The surface covered by this nanobody lay across strands, a helix and neighbouring loops of an SRPBCC family protein from Streptomyces, and it mixed nonpolar side chains with small polar and acidic ones. All structures and outcomes described here were computed, and no binding was measured.

Target sequence: MYTPPARRVNFIFVPPEDDAGAWNFRMDDFTQRLQNGFPGAWLQDEGRTGPRGAETFAFEIELDPGEWIEGLVTSPFENIASVTVEKATTREGACFAAWLRDIYVPTPDLVQFTTEFALGNGIDGQWPLPADGDADALAEVLQAHIDEVEELLGEEG

Starting nanobody: QVQLVESGGGLVQPGGSLRLSCAASGFTFSDYSMYWVRQPPGKGLEWVSGIIGNGSYAIYADSVEGRFTIIRDNDKKMVYLQMTSLKTEDTAVYYCAKGEGPRGPGTPTYEGQGTQVTVSS

Modelled complex:
């Protein structure tokens, strides 16, 4: 079995499909909690963008000293949102996902995810993020998703 | 029974705009990603855009990014494709497609009859 080197993708974190309001999302609360969790976070109000005027903030955060990631939080309606970390490795995605799961969302079982890799190839669905485990365990889950997408595309061995 | 009914196609000049609509029924609409795909004359299907179930994230093929916008209205069970800066290579039959949801067989499989977009001077 071939496992390619770390791939950088956009990871899109969302509430469960059957409970899209499960985060009780408010943009002012999310941005405040993000700055509390990542002192020195850079935030930019992008205004209302995209279809239906979705409220959007761009952010840059430092996961560890010298390790910065970029993201977007987008809310098309009150209580509805997704949070994307852009061009991230599975380790970077997992570090953010752990914070999202353990600190931001109301209970740790309320995070699912997809990637632009899956969506851009017509592979839909939201994958569960485990309610426990450390960032290394989460990185393995994110990598397993990438491997599954590659397998569905018929990757040559 | 899943039904997807596309409309809004037509003849436009290059640089023009159109908005395609897709009326969906027969499934729990907000549970599924929705897609637009297209078939140019004499070619196979080409993926255009996708949007996740809650509508908060959309993705586009490189060839249309910046020009096309996918929109969903979960209350009305509608998907739209707002097209601007149209080019002759955008000429195709456009289909709305339903995803299969998490852990499904992968690619979106349900399409309507399509709506023709012709970009010509």
């Amino acid at each position: 079995m071939y496992t390619p080197p770390a791939r950088r993708v956009n990871f899109i974190f969302v509430p469960p499909e059957d409970d899209a309001g499960a985060w009780n999302f408010r943009m002012d609360d999310f941005t405040q909690r993000l700055q509390n969790g990542f002192p020195g976070a850079w935030l930019q109000d992008e205004g209302r963008t995209g279809p239906r005027g979705a409220e959007t903030f761009a952010f840059e955060i430092e996961l560890d000293p010298g390790e910065w990631i970029e993201g977007l939080v987008t809310s098309p309606f009150e209580n509805i949102a997704s949070v994307t970390v852009e061009k991230a490795t599975t380790r970077e995605g997992a570090c953010f996902a752990a914070w999202l799961r353990d600190i931001y969302v109301p209970t740790p079982d309320l995070v699912q995810f997809t990637t632009e890799f899956a969506l851009g190839n017509g592979i839909d669905g939201q994958w569960p993020l485990p309610a426990d485990g450390d960032a290394d365990a989460l990185a393995e889950v994110l990598q397993a998703h990438i491997d599954e997408v590659e397998e569905l595309l018929g990757e040559e061995g | 029974q899943v039904q997807l009914v596309e409309s809004g196609g037509g003849l436009v000049q290059p640089g023009g705009s159109l908005r395609l609509s897709c009326a969906a029924s027969g499934f729990t609409f907000s549970d599924y990603s929705m897609y637009w795909v297209r078939q140019p004359p004499g070619k196979g299907l080409e993926w255009v855009s996708g949007i996740i179930g809650n509508g908060s994230y959309a993705i586009y093929a490189d060839s249309v990014e910046g020009r096309f916008t996918i929109i969903r209205d979960n209350d009305k069970k509608m998907v739209y494709l707002q097209m601007t800066s149209l080019k002759t290579e955008d000429t195709a039959v456009y289909y709305c497609a339903k995803g299969e949801g998490p852990r499904g067989p992968g690619t979106p499989t349900y399409e309507g009859q399509g709506t023709q977009v012709t970009v010509s001077s």

Residues are numbered sequentially along each chain, not by an antibody scheme. At the start, the binder's CDR2 covered target residues I12, P76, I80 to S82 and T84, and reached the helix at E116 and L119. CDR1 also met L119, and both CDR1 and CDR3 touched the target loop carrying D124. Each trial was made from the best design so far, called the baseline, and compared with it.

In trial 1, the Y35M/E100Y variant, the binder's predicted hold on the target was far weaker. Y35 in CDR1 had rested against target L119 and D124, while the backbone of E100 in CDR3 had hydrogen-bonded to D124. The variant could not be placed reliably on the target. Losing the ring beside L119 may have mattered, but the effects of the two edits could not be separated.

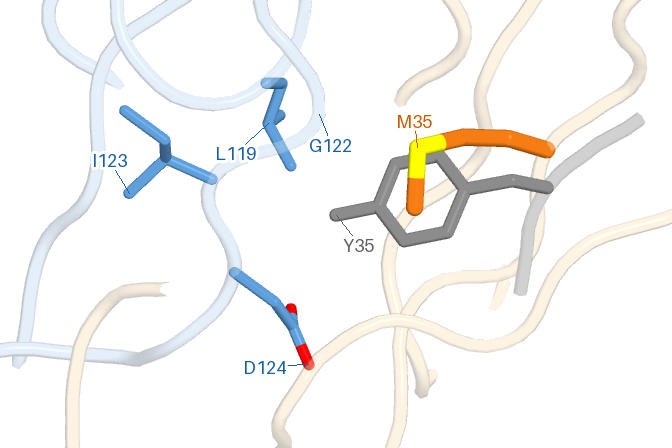
Y35M is shown with target L119, G122, I123 and D124, the old side chain in gray, the new one in orange and the target residues in blue. The close-ups each come from a single predicted structure, whose polar contacts are dashed; some don't hold up in repeat predictions, and the text doesn't count them.

Given I52N/Y57L in trial 2, the binder was expected to bind far worse. Both CDR2 residues had touched target L119, and Y57 had also covered I12 and T84 on the strands. No dependable complex emerged. A polar amide next to leucine and the loss of a broad aromatic ring were both plausible costs.

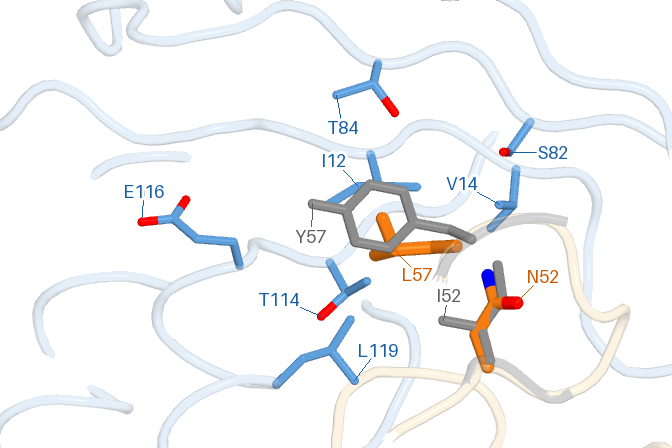
I52N/Y57L is laid onto the baseline pose, near target I12, T84 and L119.

Scoring of N54V/Y57H in trial 3 placed its predicted binding far below the baseline. N54 in CDR2 had lain against target I80 and hydrogen-bonded to the backbone of A81. A valine side chain cannot make that bond, and histidine offers less nonpolar surface than tyrosine. Either could have contributed, though the variant's position was too uncertain to tell.

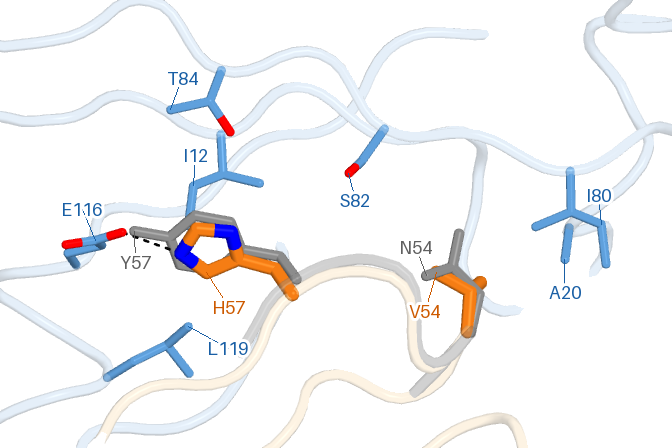
N54V/Y57H is shown with target I12, I80, T84 and L119.

In trial 4, the D31T/S33F variant, the modelled association with the target was stronger than in the baseline. In CDR1, S33 had only grazed target L119 and D124, whereas F33 packed against T114, L119, D124 and G125 and hydrogen-bonded to D124 through its backbone. Binder position 31 stayed at the edge of target E17. The ring probably filled space that serine had left open, although neither edit was tested alone.

Elsewhere, binder Y57 gained a hydrogen bond to target N10, and binder R103 gained contact with W127 and a salt bridge to E148. Binder W47 and P102 came away from target G120 and E17, respectively. Both edits were carried forward.

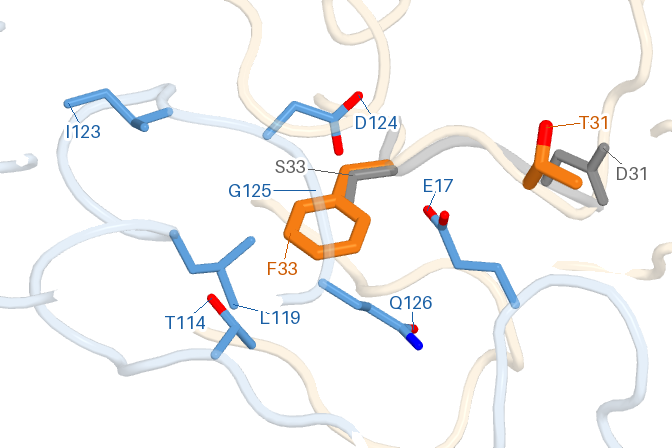
D31T/S33F is shown with target E17, T114, L119, D124 and G125.

With Y57T/P102N in trial 5, the binder's computed grip was far weaker. Y57 had reached target N10, I12, T84 and L119, and P102 in CDR3 had rested on G125. No convincing arrangement was found for the variant. Threonine was probably too short to span the tyrosine's site, while removing proline may have loosened CDR3.

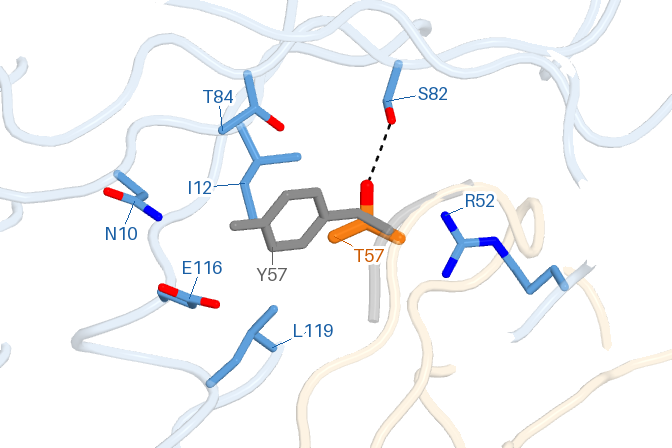
Y57T is shown with target N10, I12, T84 and L119.

Given I52Y alone in trial 6, the binder was predicted to bind far worse. Isoleucine at this CDR2 position had sat against target L119, and the tyrosine variant had no reliable placement. This suggested that a large ring with a polar tip did not fit the space occupied by a compact, branched side chain.

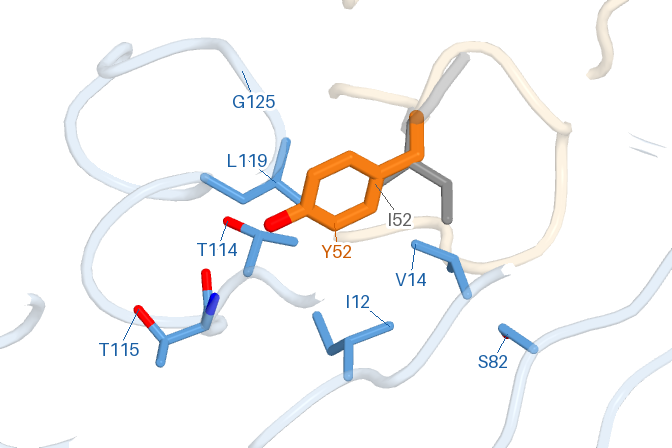
I52Y is laid onto the baseline pose, near target I12, V14, T114 and L119.

Trial 7, I51M/E100R, ranked below the baseline in predicted binding. I51 in CDR2 had brushed target L119, and M51 made no consistent contact. In CDR3, R100 kept the backbone hydrogen bond to target D124, but its positive charge brought no salt bridge. Binder F33 lost its contacts with target T114 and G125 and its backbone bond to D124, so the cost may have been indirect.

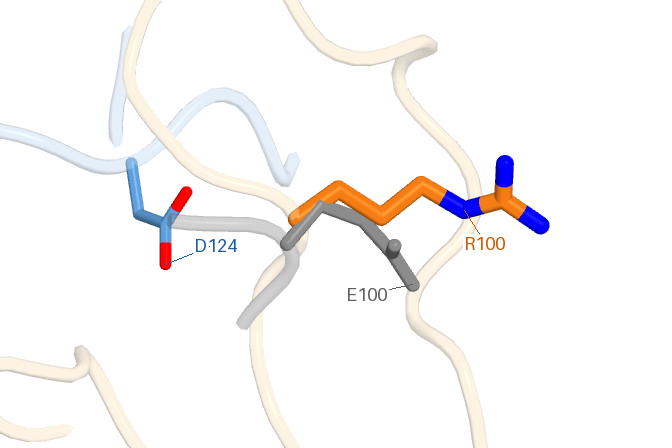
E100R is shown with target D124.

In trial 8, the Y32H variant, the computed attachment was stronger than in the baseline. Y32 in CDR1 had scarcely met target D124, whereas H32 hydrogen-bonded to it. A bond also formed between the backbones of binder E100 and target D124. The smaller ring apparently put a polar group within better reach of this acidic loop. Y32H joined the baseline.

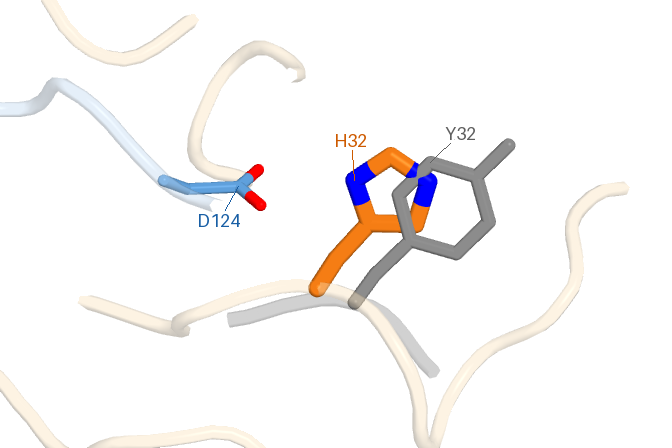
Y32H is shown with target D124.

With E100N/G101R in trial 9, the binder's predicted hold was stronger. In CDR3, G101 had only skimmed target D124, but R101 lay against it and formed salt bridges with both D124 and E17. N100 gave up the backbone bond to D124, retaining faint contact with it and G122, while framework residue I71 settled on target P51.

Removing a negative charge and adding a positive one probably suited this acidic patch, though the share of each edit was unknown. Arginine at binder position 101 paired with carboxylates, which it had not done at 100. Both edits were kept.

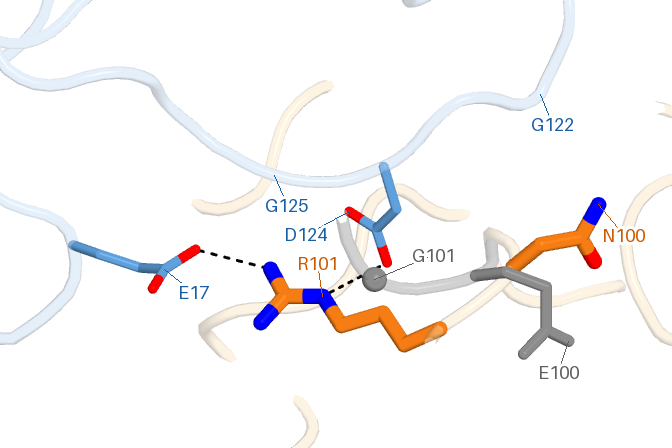
E100N/G101R is shown with target E17, G122, D124 and G125.

Given T31Y in trial 10, the binder was expected to bind about as well as the baseline. T31 in CDR1 had touched target E17, and tyrosine extended to D18 as well. Binder H32 recovered its hydrogen bond to target D124, which had lapsed in the baseline, and binder Y60 replaced I71 against target P51, also bonding to its backbone. The added contacts brought no clear benefit, and T31 stayed.

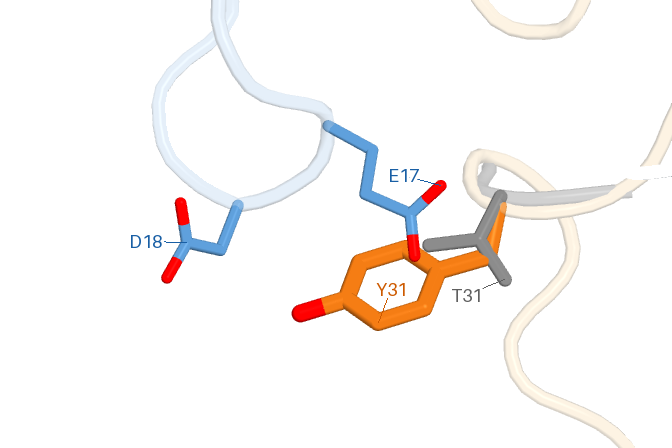
T31Y is shown with target E17 and D18.

Scoring of S56Q/R101H in trial 11 put its modelled binding far below the baseline. S56 in CDR2 had nestled against target P76, A81 and S82, hydrogen-bonding to both the backbone and side chain of S82. The variant gave no trustworthy pose. Glutamine may have been too long for that site, and a shorter, mostly neutral histidine was unlikely to replace the salt bridges from binder R101 to target E17 and D124.

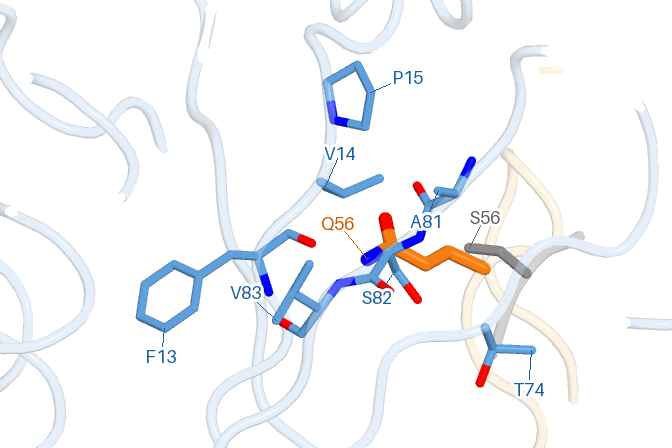
S56Q is laid onto the baseline pose, near target V14, T74, A81 and S82.

In trial 12, the T31N/G99N variant, the predicted association was far weaker than in the baseline. In CDR1, packing on target E17 gave way to glancing contact with E17 and D124. In CDR3, G99 had hardly touched D124, while N99 pressed on G122. Binder F33 lost target T114, I123 and G125. A side chain in place of glycine may have disturbed the fit against this loop, but that edit was not isolated.

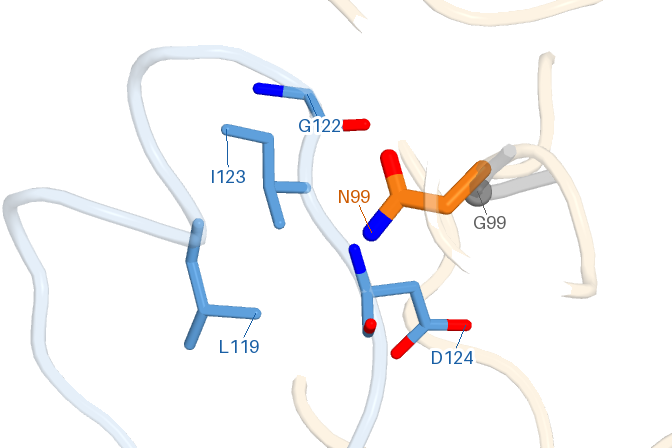
G99N is shown with target L119, G122, I123 and D124.

With Y35I/G55I in trial 13, the binder's modelled hold was far weaker. Y35 had packed against target L119 and G122 and hydrogen-bonded to the L119 backbone, whereas I35 barely reached G122. In CDR2, G55 had brushed target P76, and I55 found V14 and I80.

The binder shifted, with its W47, N54 and N100 gaining contacts to target G120, Q126 and D124, respectively. Meanwhile, binder T31 left target E17, and binder F33 left T114 and I123. The new contacts apparently could not make up for the original fit.

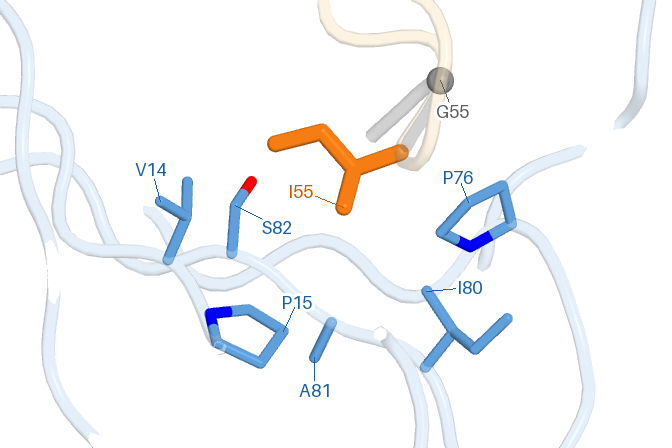
G55I is shown with target V14, P76 and I80.

Given I52M/Y57F in trial 14, the binder was predicted to bind far worse. In CDR2, M52 touched target V14 instead of L119. F57 kept target I12 and L119 but lost T84 and, lacking a hydroxyl, lay against E116 without the hydrogen bond that Y57 made in the baseline. Binder F33 again lost target T114, I123 and G125, suggesting that the disturbance spread to CDR1.

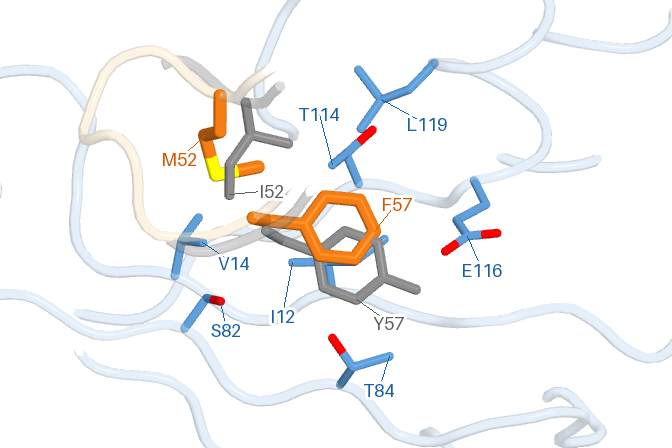
I52M/Y57F is shown with target I12, V14, T84, E116 and L119.

Trial 15, I52M alone, ranked far below the baseline in computed binding. Methionine kept the contact with target L119 and added V14, and binder N100 gained a backbone bond to target D124. Yet binder F33 lost the same contacts as in trial 14, perhaps because the longer side chain changed how that ring sat. I52M was thus sufficient for a large predicted loss, leaving the effect of Y57F unresolved.

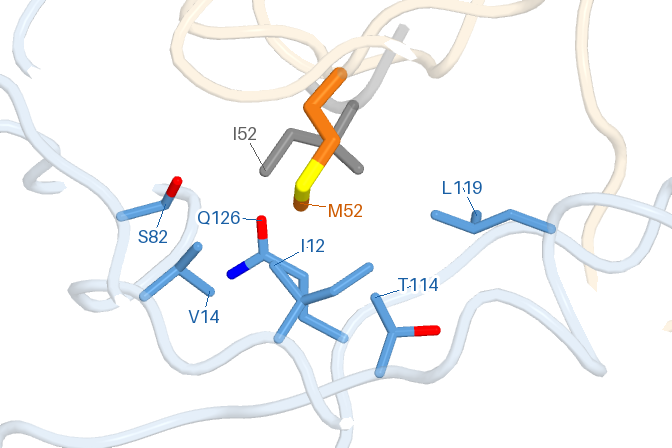
I52M is shown with target I12, V14, T114 and L119.

The best design overall came from trial 9 and carried D31T/Y32H/S33F/E100N/G101R. Its predicted binding was far better than that of the start, and its interface was modelled with confidence.

Final nanobody: QVQLVESGGGLVQPGGSLRLSCAASGFTFSTHFMYWVRQPPGKGLEWVSGIIGNGSYAIYADSVEGRFTIIRDNDKKMVYLQMTSLKTEDTAVYYCAKGNRPRGPGTPTYEGQGTQVTVSS

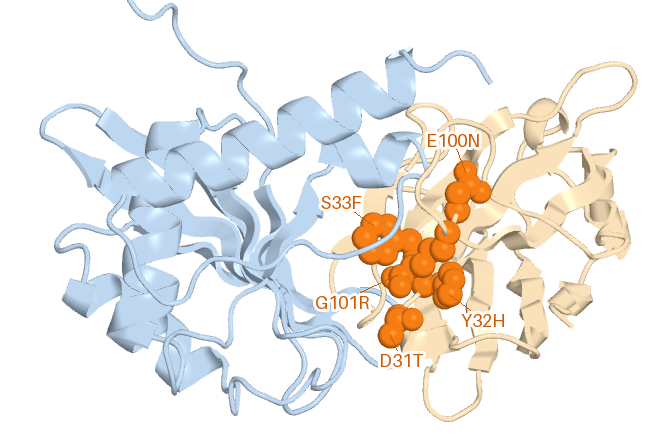
The whole final complex is shown with the target in pale blue, the binder in pale orange and the side chains that differ from the start as orange spheres.

Taken together, the predictions favored a binder that surrounded target L119 with F33, Y35, I52, Y57 and I59: aromatic rings at 33, 35 and 57, and a compact, branched nonpolar residue at 52. The fit of F33 was especially informative, since it lost contacts in every lower-ranked variant that could be placed. Beside this cluster, the small polar binder residues N54 and S56 supplied hydrogen bonds to target A81 and S82. Support for binder positions 33, 35, 54, 56 and 57 came only from paired edits, and 59 was never varied.

At target E17 and D124, the predictions favored histidine at binder position 32 and arginine at 101 alongside a neutral residue at 100. Position 31 accepted threonine or tyrosine about equally. They argued against longer or bulkier residues at 52 and, less directly, against replacing the tyrosines at 35 and 57, enlarging G55, S56 or G99, or giving up the charge at 101. Above all, they disfavored extra contacts that came at the expense of the packing around binder F33.